# Reshaping a nanobody against a helical face of chorismate mutase

The surface covered by this nanobody lay on two helical stretches of an alphaproteobacterial chorismate mutase, one before the middle of the chain and one near its C-terminus. It mixed hydrophobic, polar and charged side chains.

Target sequence: MSENNTRAPLPCPEMGKIREDIDNLDKDILQLLKKRLNLIEQAALVKPERNQVRDIARIDEVIALIRQEAKIANYPEDMAEAIWKNIIELSINYEYDAYDKKG

Starting nanobody: QVQLQESGGGLVQAGGSLRLSCAASGSTVSDLIMGWYRQAPGKQRELVAVIAELVTDYADSVKGRFTISRDNAKNTVYLQMDSLRPEDTAVYYCNAYHPGQLGEEYWGQGTQVTVSS

Structure prediction before any mutation:
């Protein structure tokens, strides 16, 4: 009964290093996402109309760019697209809030 | 916690100039989105100018007459107000927030600008 909830033994020492390296990369990724969000905020400040926040043509351009960059980097294209679709949608929702704050 | 202190308000004749200053502490102004708002008696507070890392923007009523700028060495944001008009009479407030932190705004106490005809 208690064995159903038994945690696996601690990984080998190599897994400790791998986890540490992932944690450090995640911090770097977050800093880049923070920089990206700052640019989204600045876009909201200068857009004259709320309906310019969601720009379908621009979204399509960004997705096409990220798939091309993923291919060049030997990164899975479908994974890159899925990640950027979430980033874009979250950014759009934030940008609406930032746009509405100014006005 | 960011603290903002405005200065530079006063009485000026129409056509004159003033420069408002907003000194920040608790954060570097280059990390902030900062702006000037104004509120005339009986009116709603309105955005006058905003400055961020790459962009500035202005209310239509002040374009060409007001200039927002930043001095990182003094940790201060300025509003240069030229060609002042009686309708620019208001209390001017400095505002700041960190990008991404919309719910955590900081406000100064305000400085009075009065433009006489």
């Amino acid at each position: 009964m208690s064995e159903n909830n038994t945690r696996a033994p601690l990984p080998c020492p190599e897994m400790g290093k791998i986890r540490e390296d992932i944690d450090n990369l995640d911090k770097d990724i977050l800093q880049l996402l923070k920089k990206r969000l700052n640019l989204i905020e600045q876009a909201a400040l200068v857009k004259p109309e709320r309906n310019q926040v969601r720009d379908i043509a621009r979204i399509d351009e960004v997705i096409a760019l990220i798939r091309q960059e993923a291919k060049i980097a030997n990164y899975p294209e479908d994974m890159a697209e899925a990640i950027w679709k979430n980033i874009i949608e979250l950014s759009i929702n934030y940008e609406y809030d930032a746009y509405d704050k100014k006005g | 916690q960011v603290q903002l202190q405005e200065s530079g308000g006063g009485l000026v004749q129409a056509g004159g100039s003033l420069r408002l200053s907003c000194a920040a502490s608790g954060s570097t102004v280059s990390d902030l989105i900062m702006g000037w708002y104004r509120q005339a008696p009986g009116k709603q507070r309105e955005l006058v100018a905003v400055i961020a890392e790459l962009v500035t923007d202005y209310a239509d009523s002040v374009k060409g007459r007001f200039t927002i700028s930043r001095d990182n060495a003094k940790n201060t944001v300025y509003l240069q107000m030229d060609s002042l008009r009686p309708e620019d009479t208001a209390v001017y407030y400095c505002n700041a927030y960190h990008p991404g932190q919309l719910g955590e705004e900081y406000w100064g106490q305000g400085t009075q600008v009065t433009v006489s005809s």

All structures and binding outcomes here were computational predictions, and none was measured. Residues are numbered sequentially along each chain, not by an antibody scheme. Swaps were always made in the binder, mostly in its binding loops (CDR1, CDR2 and CDR3), and each step was compared with the best design so far, the current lead. The first lead was the starting nanobody, which could not be placed confidently on the target.

## CDR1 and the ends of CDR3

The first step, N95D at the start of CDR3, had an unfavorable predicted effect on binding. It replaced a neutral amide with a negative charge of similar shape. Neither version docked convincingly, so contacts could not explain the result, and the swap was dropped.

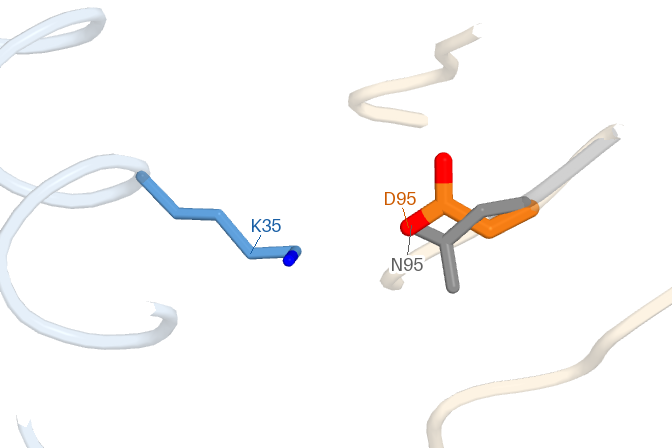
N95D near the target's Lys35, with the old binder laid onto the new pose; in the close-ups, old side chains are gray, new ones orange and target residues blue. Each close-up shows one of several predicted models, with close polar atoms joined by dashes; the text goes by what most predictions agree on, which may be fewer bonds.

Following I33F in CDR1 and E105W in CDR3, made together, the complex showed impaired binding in the model. Both swaps introduced large aromatic rings, and the second also removed a charge. The binder still lacked a dependable pose, neither swap could be singled out, and both were discarded.

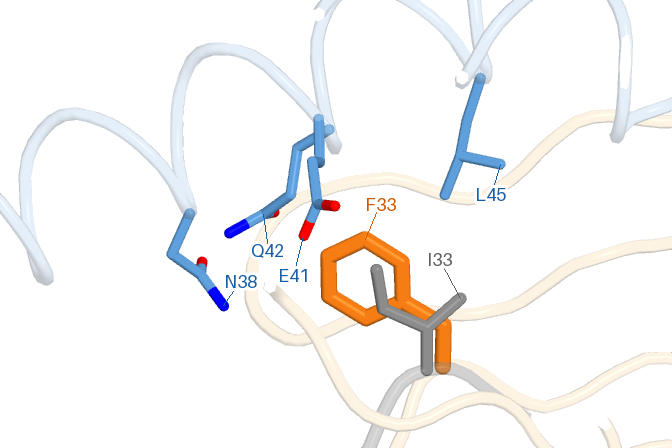
I33F with the target's Asn38, Glu41, Gln42 and Leu45.

The I33V form of the binder was predicted to grip the target more tightly. Valine keeps the branched shape of isoleucine with one carbon fewer. A credible pose emerged, with the binder's Val33 resting against the target's Glu41, perhaps because the smaller side chain let the surfaces come together. This design became the current lead.

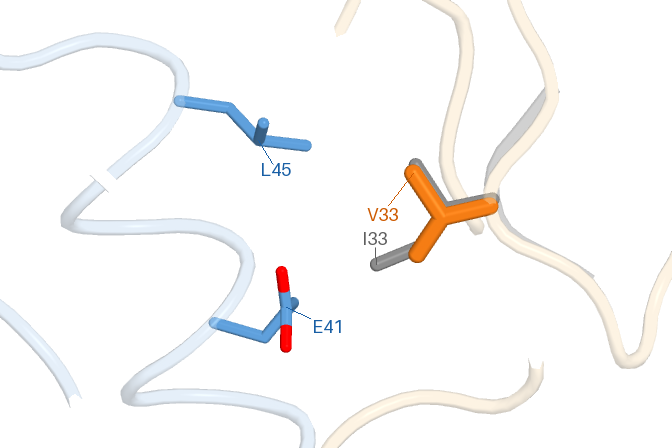
I33V beside the target's Glu41 and Leu45.

## CDR3 against the C-terminal helix

The computed effect of L102Y on binding was strongly unfavorable. The binder's Leu102 had nestled among the target's Tyr94, Asp97, Ala98 and Lys101. With tyrosine there, the pose became unreliable, suggesting that this niche had little room for a rigid ring. The lead kept its leucine.

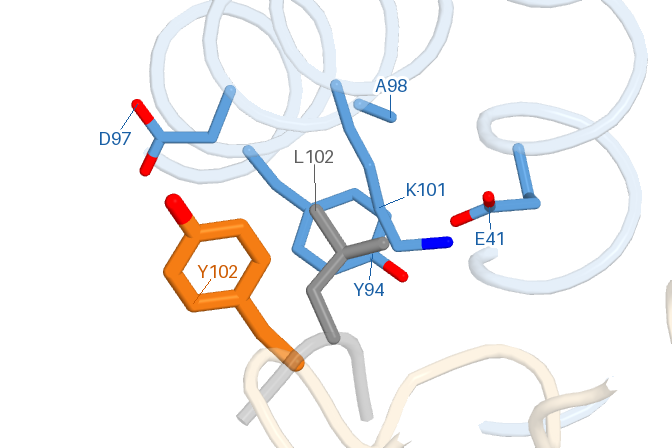
L102Y among the target's Glu41, Tyr94, Asp97, Ala98 and Lys101.

Following the paired swaps N95Y and G100M, modelled binding was badly impaired. The binder's Asn95 had hydrogen-bonded to the target's Lys101, while the backbone of its Gly100 had bonded to the target's Glu41 and Tyr94. The variant had no clear placement and was set aside. Glycine allows close approaches and backbone angles that methionine may not, but the bulky tyrosine could equally have been responsible.

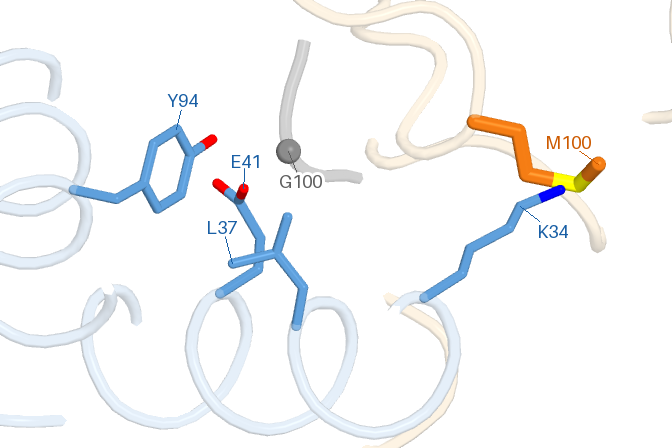
G100M near the target's Leu37, Glu41 and Tyr94, with the variant laid onto the earlier design's pose.

The L102N form was expected to hold the target far less tightly. It no longer docked with confidence, and it too was dropped. Asparagine is close to leucine in size, so bulk alone could not account for the losses at this position. A polar amide was probably a poor substitute for hydrocarbon against the target's Tyr94 ring and Ala98 methyl group.

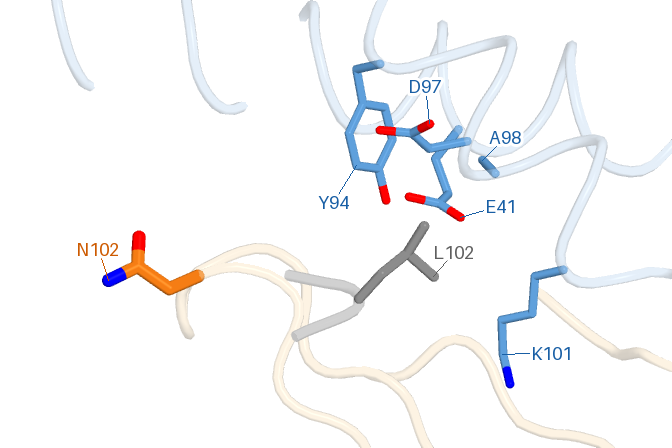
L102N near the target's Tyr94, Asp97, Ala98 and Lys101, with the variant laid onto the earlier design's pose.

## CDR2 and its partners in CDR3

For L54M in CDR2, the predicted effect on binding was essentially null. Both leucine and methionine leaned on the target's Gln42 and hydrogen-bonded to it through their backbone. A backbone bond need not depend on the side chain, and either hydrophobic residue apparently supplied enough packing. Leu54 stayed.

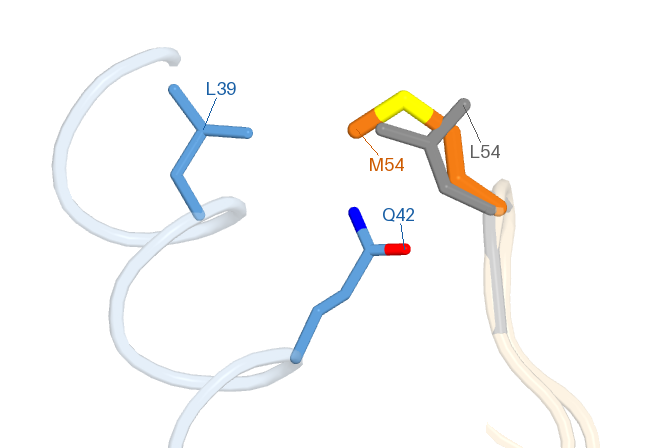
L54M beside the target's Leu39 and Gln42.

Following V55Q in CDR2 and L102M in CDR3, the complex showed severely impaired binding in the prediction. The binder's Val55 had covered the target's Gln42, Leu45 and Val46, a largely hydrophobic patch that may not have suited a polar glutamine. Methionine, meanwhile, put a longer, more flexible chain into the niche by the target's Tyr94. Either could have cost the design its well-defined pose, and neither was kept.

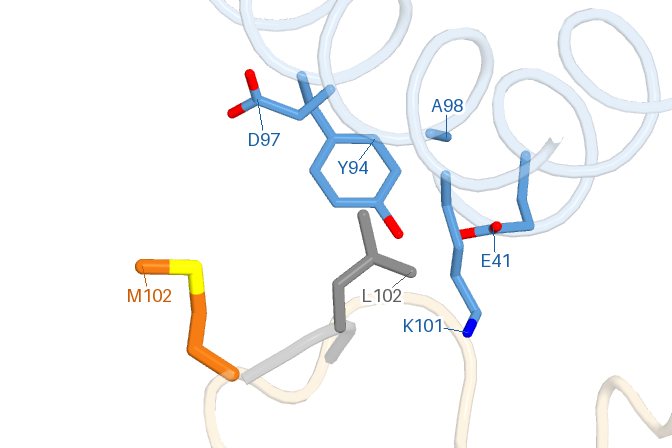
L102M near the target's Tyr94, Asp97, Ala98 and Lys101, with the variant laid onto the earlier design's pose.

The form carrying D57N in CDR2 and L102V in CDR3 was computed to grip more tightly. The binder's Asp57 had only grazed the target's Leu45, Val46 and Lys102, whereas Asn57 hydrogen-bonded to the backbone of Leu45. An amide can donate such a bond, which a charged carboxylate cannot.

The binder's Val102 kept all of leucine's packing partners and added a backbone hydrogen bond to the target's Tyr94. Elsewhere, the binder's Gln101 gained a backbone bond to that same tyrosine, and its framework Tyr37 settled against the target's Lys101. The shorter valine may have let CDR3 sit closer, but the swaps were never tested separately. Both entered the current lead.

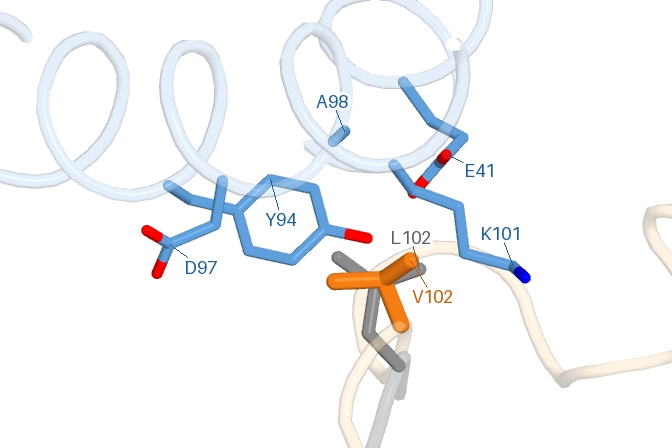
L102V among the target's Glu41, Tyr94, Asp97, Ala98 and Lys101.

## Around the target's Glu41, Tyr94 and Lys101

Q101R in CDR3 had an unfavorable computed effect on binding. The glutamine's backbone bond to the target's Tyr94 disappeared, and arginine found no lasting partner. The binder's Val33 also lost its contact with the target's Glu41, and its Tyr37 lost both packing and a hydrogen bond with the target's Lys101. These scattered losses suggested that the whole binder had shifted, and the glutamine was retained.

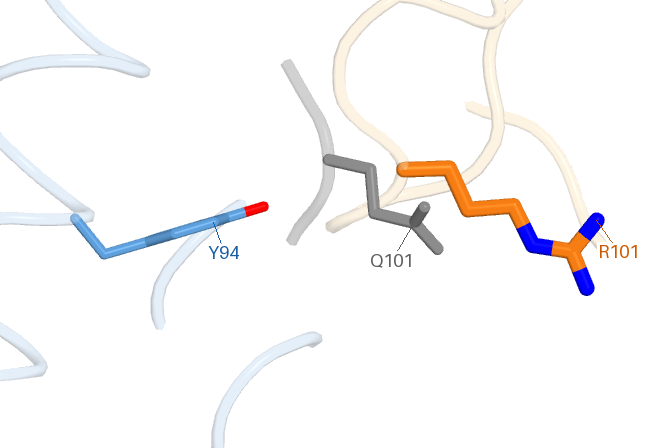
Q101R near the target's Tyr94.

Following N95D, now made on the current lead, the complex showed greatly improved predicted binding. In this lead, the binder's Asn95 had only brushed the target's Lys101, but the negatively charged Asp95 formed a salt bridge with it. The same swap had been unfavorable in the starting nanobody, so the charge probably helped only once the other swaps had positioned it near a partner. Asp95 was carried forward.

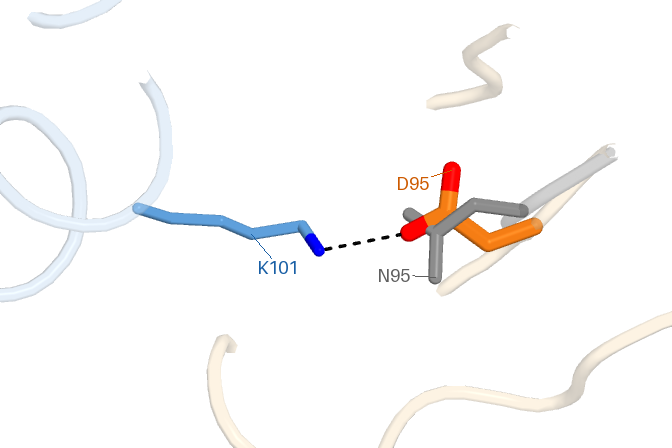
N95D beside the target's Lys101.

The Y97R form, altered in CDR3, was modelled as gripping far less tightly. The binder's Tyr97 had hydrogen-bonded to the target's Glu41 and packed against both Glu41 and Lys101. Arginine could in principle pair with the glutamate, but it removed the ring and brought a positive charge near the lysine. No trustworthy pose remained, and the swap was rejected.

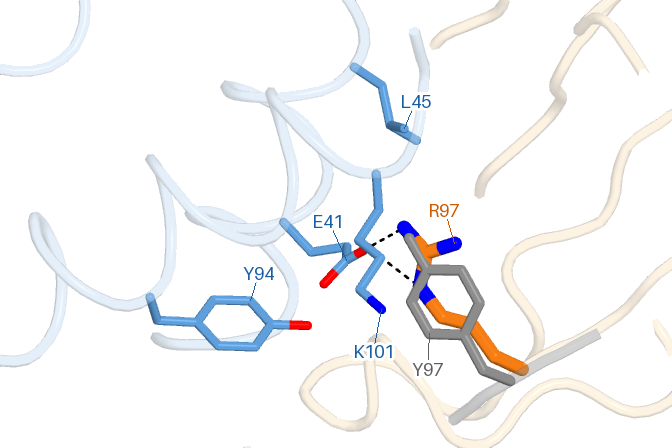
Y97R with the target's Glu41, Leu45, Tyr94 and Lys101.

The predicted effect of V33K on binding was sharply unfavorable. In the current lead, the binder's Val33 fitted against the target's Glu41 and Leu45, and with lysine the docking became uncertain. A long, charged chain seemingly did not suit a spot where even isoleucine had fared worse than valine. Val33 remained.

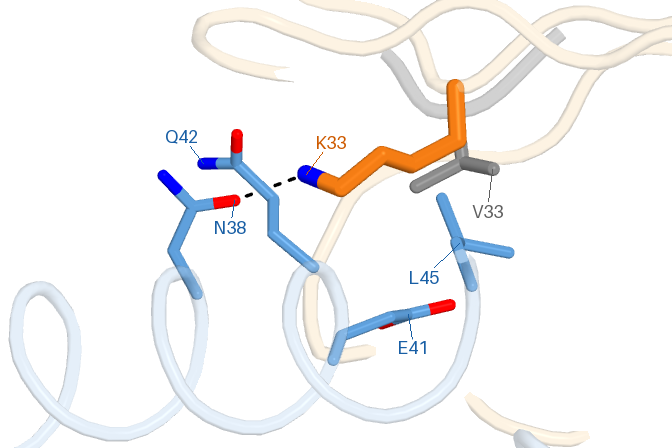
V33K with the target's Asn38, Glu41, Gln42 and Leu45.

Following Y97K, computed binding was heavily impaired. Like arginine, lysine left the binder without a convincing pose, so Tyr97 stayed. The two results suggested that a flexible positive chain could not replace a ring lying against the target's Glu41 and Lys101, even with an acid nearby.

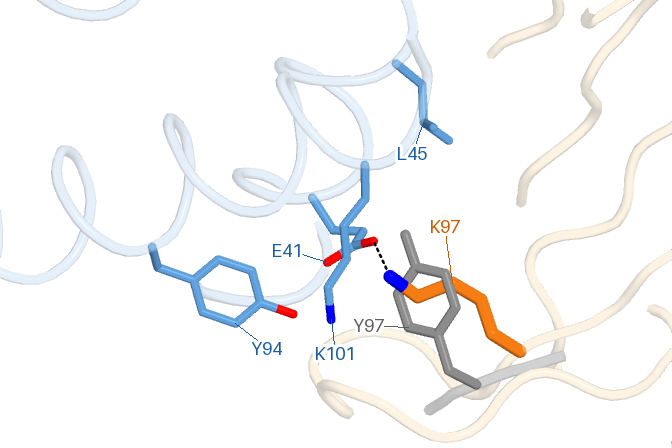
Y97K with the target's Glu41, Leu45, Tyr94 and Lys101.

## Along CDR1 and CDR3

The form with T28S in CDR1 and G103R in CDR3 was predicted to grip about as tightly as the current lead. Neither threonine nor serine made sustained contact with the target. Arg103 formed a salt bridge to the target's Asp97, where glycine had had no steady partner, but the binder's Glu105 stopped packing against the target's Lys101. The pair was not adopted.

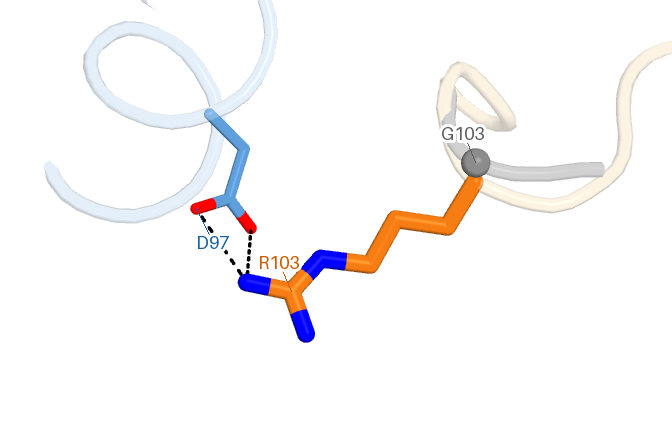
G103R beside the target's Asp97, in the variant that also carried T28S.

G103R alone had roughly no effect on modelled binding. The same salt bridge appeared and the same Glu105 packing vanished. The gain and loss may have cancelled, or the bridge may have been worth little because water competes for charged groups. Gly103 stayed.

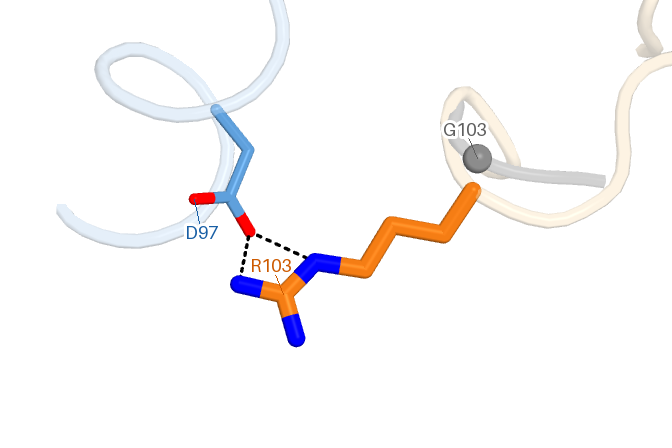
G103R as a single swap, beside the target's Asp97.

Following T28S alone, the complex showed practically unchanged binding in the prediction. Removing a methyl group from a residue that did not engage the target gave it nothing new to touch, and the lead kept Thr28.

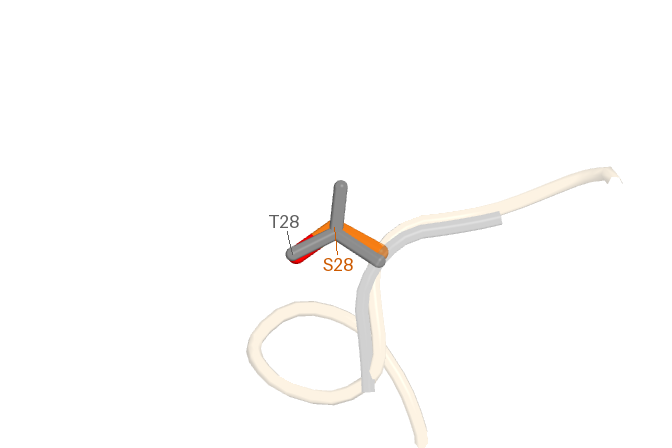
T28S, with no target residue close enough to be drawn.

The H98Y form, altered in CDR3, was expected to grip about as tightly as the current lead. Although the binder's neighboring Tyr97 was part of the interface, neither ring at position 98 kept in touch with the target. The swap was not kept.

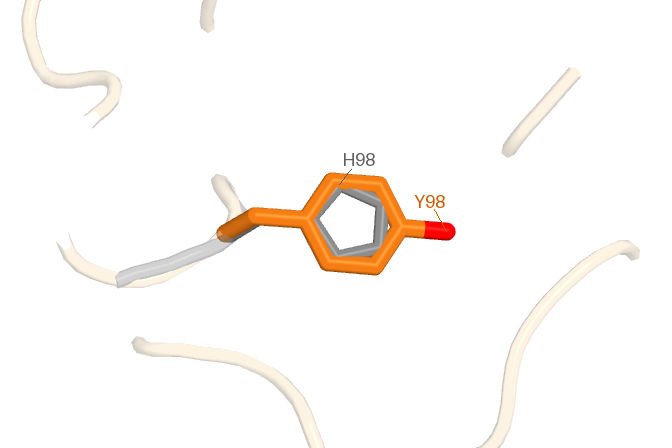
H98Y, with no target residue close enough to be drawn.

## The whole interface

The best design carried I33V, D57N, N95D and L102V. It was predicted to bind far better than the starting nanobody, although its modelled interface was only moderately confident.

Final nanobody: QVQLQESGGGLVQAGGSLRLSCAASGSTVSDLVMGWYRQAPGKQRELVAVIAELVTNYADSVKGRFTISRDNAKNTVYLQMDSLRPEDTAVYYCDAYHPGQVGEEYWGQGTQVTVSS

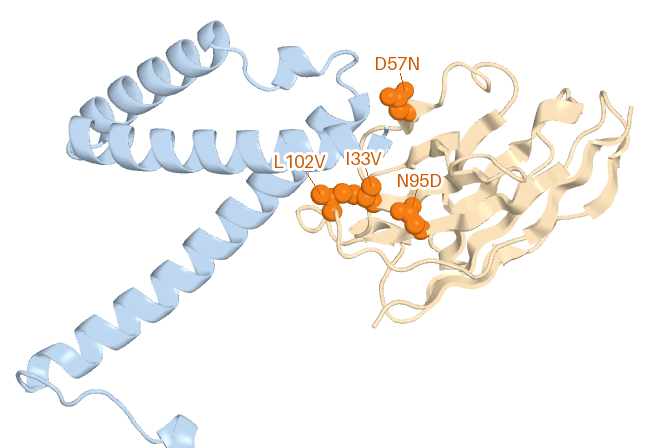
The final complex, with the target in pale blue, the binder in pale orange and side chains that differ from the start as orange spheres.

On the target's earlier helical stretch, the predictions favored compact hydrophobic side chains. The binder's Val33, Val50, Ala52 and Val55 together covered the target's Glu41, Gln42, Leu45 and Val46. Leucine or methionine served at binder position 54, Asn57 offered an amide to the target's backbone, and Glu53 hydrogen-bonded to the target's Asn38.

On the C-terminal helix, the predictions favored surrounding the target's Lys101 with acids and rings: the binder's Asp95 and Glu105 made salt bridges, while its Tyr37 and Tyr97 packed alongside. Tyr97 also hydrogen-bonded to the target's Glu41, linking the two stretches. The backbone of the binder's Gly100, Gln101 and Val102 bonded to the target's Tyr94, with a small hydrophobic side chain at 102 occupying the adjoining niche.

The predictions argued against lysine at binder position 33, lysine or arginine at 97, arginine at 101, and tyrosine or asparagine at 102. The swaps tried at 28, 98 and 103 offered no clear gain. Overall, they favored small, snug side chains and a charge placed where the pose already supplied its partner.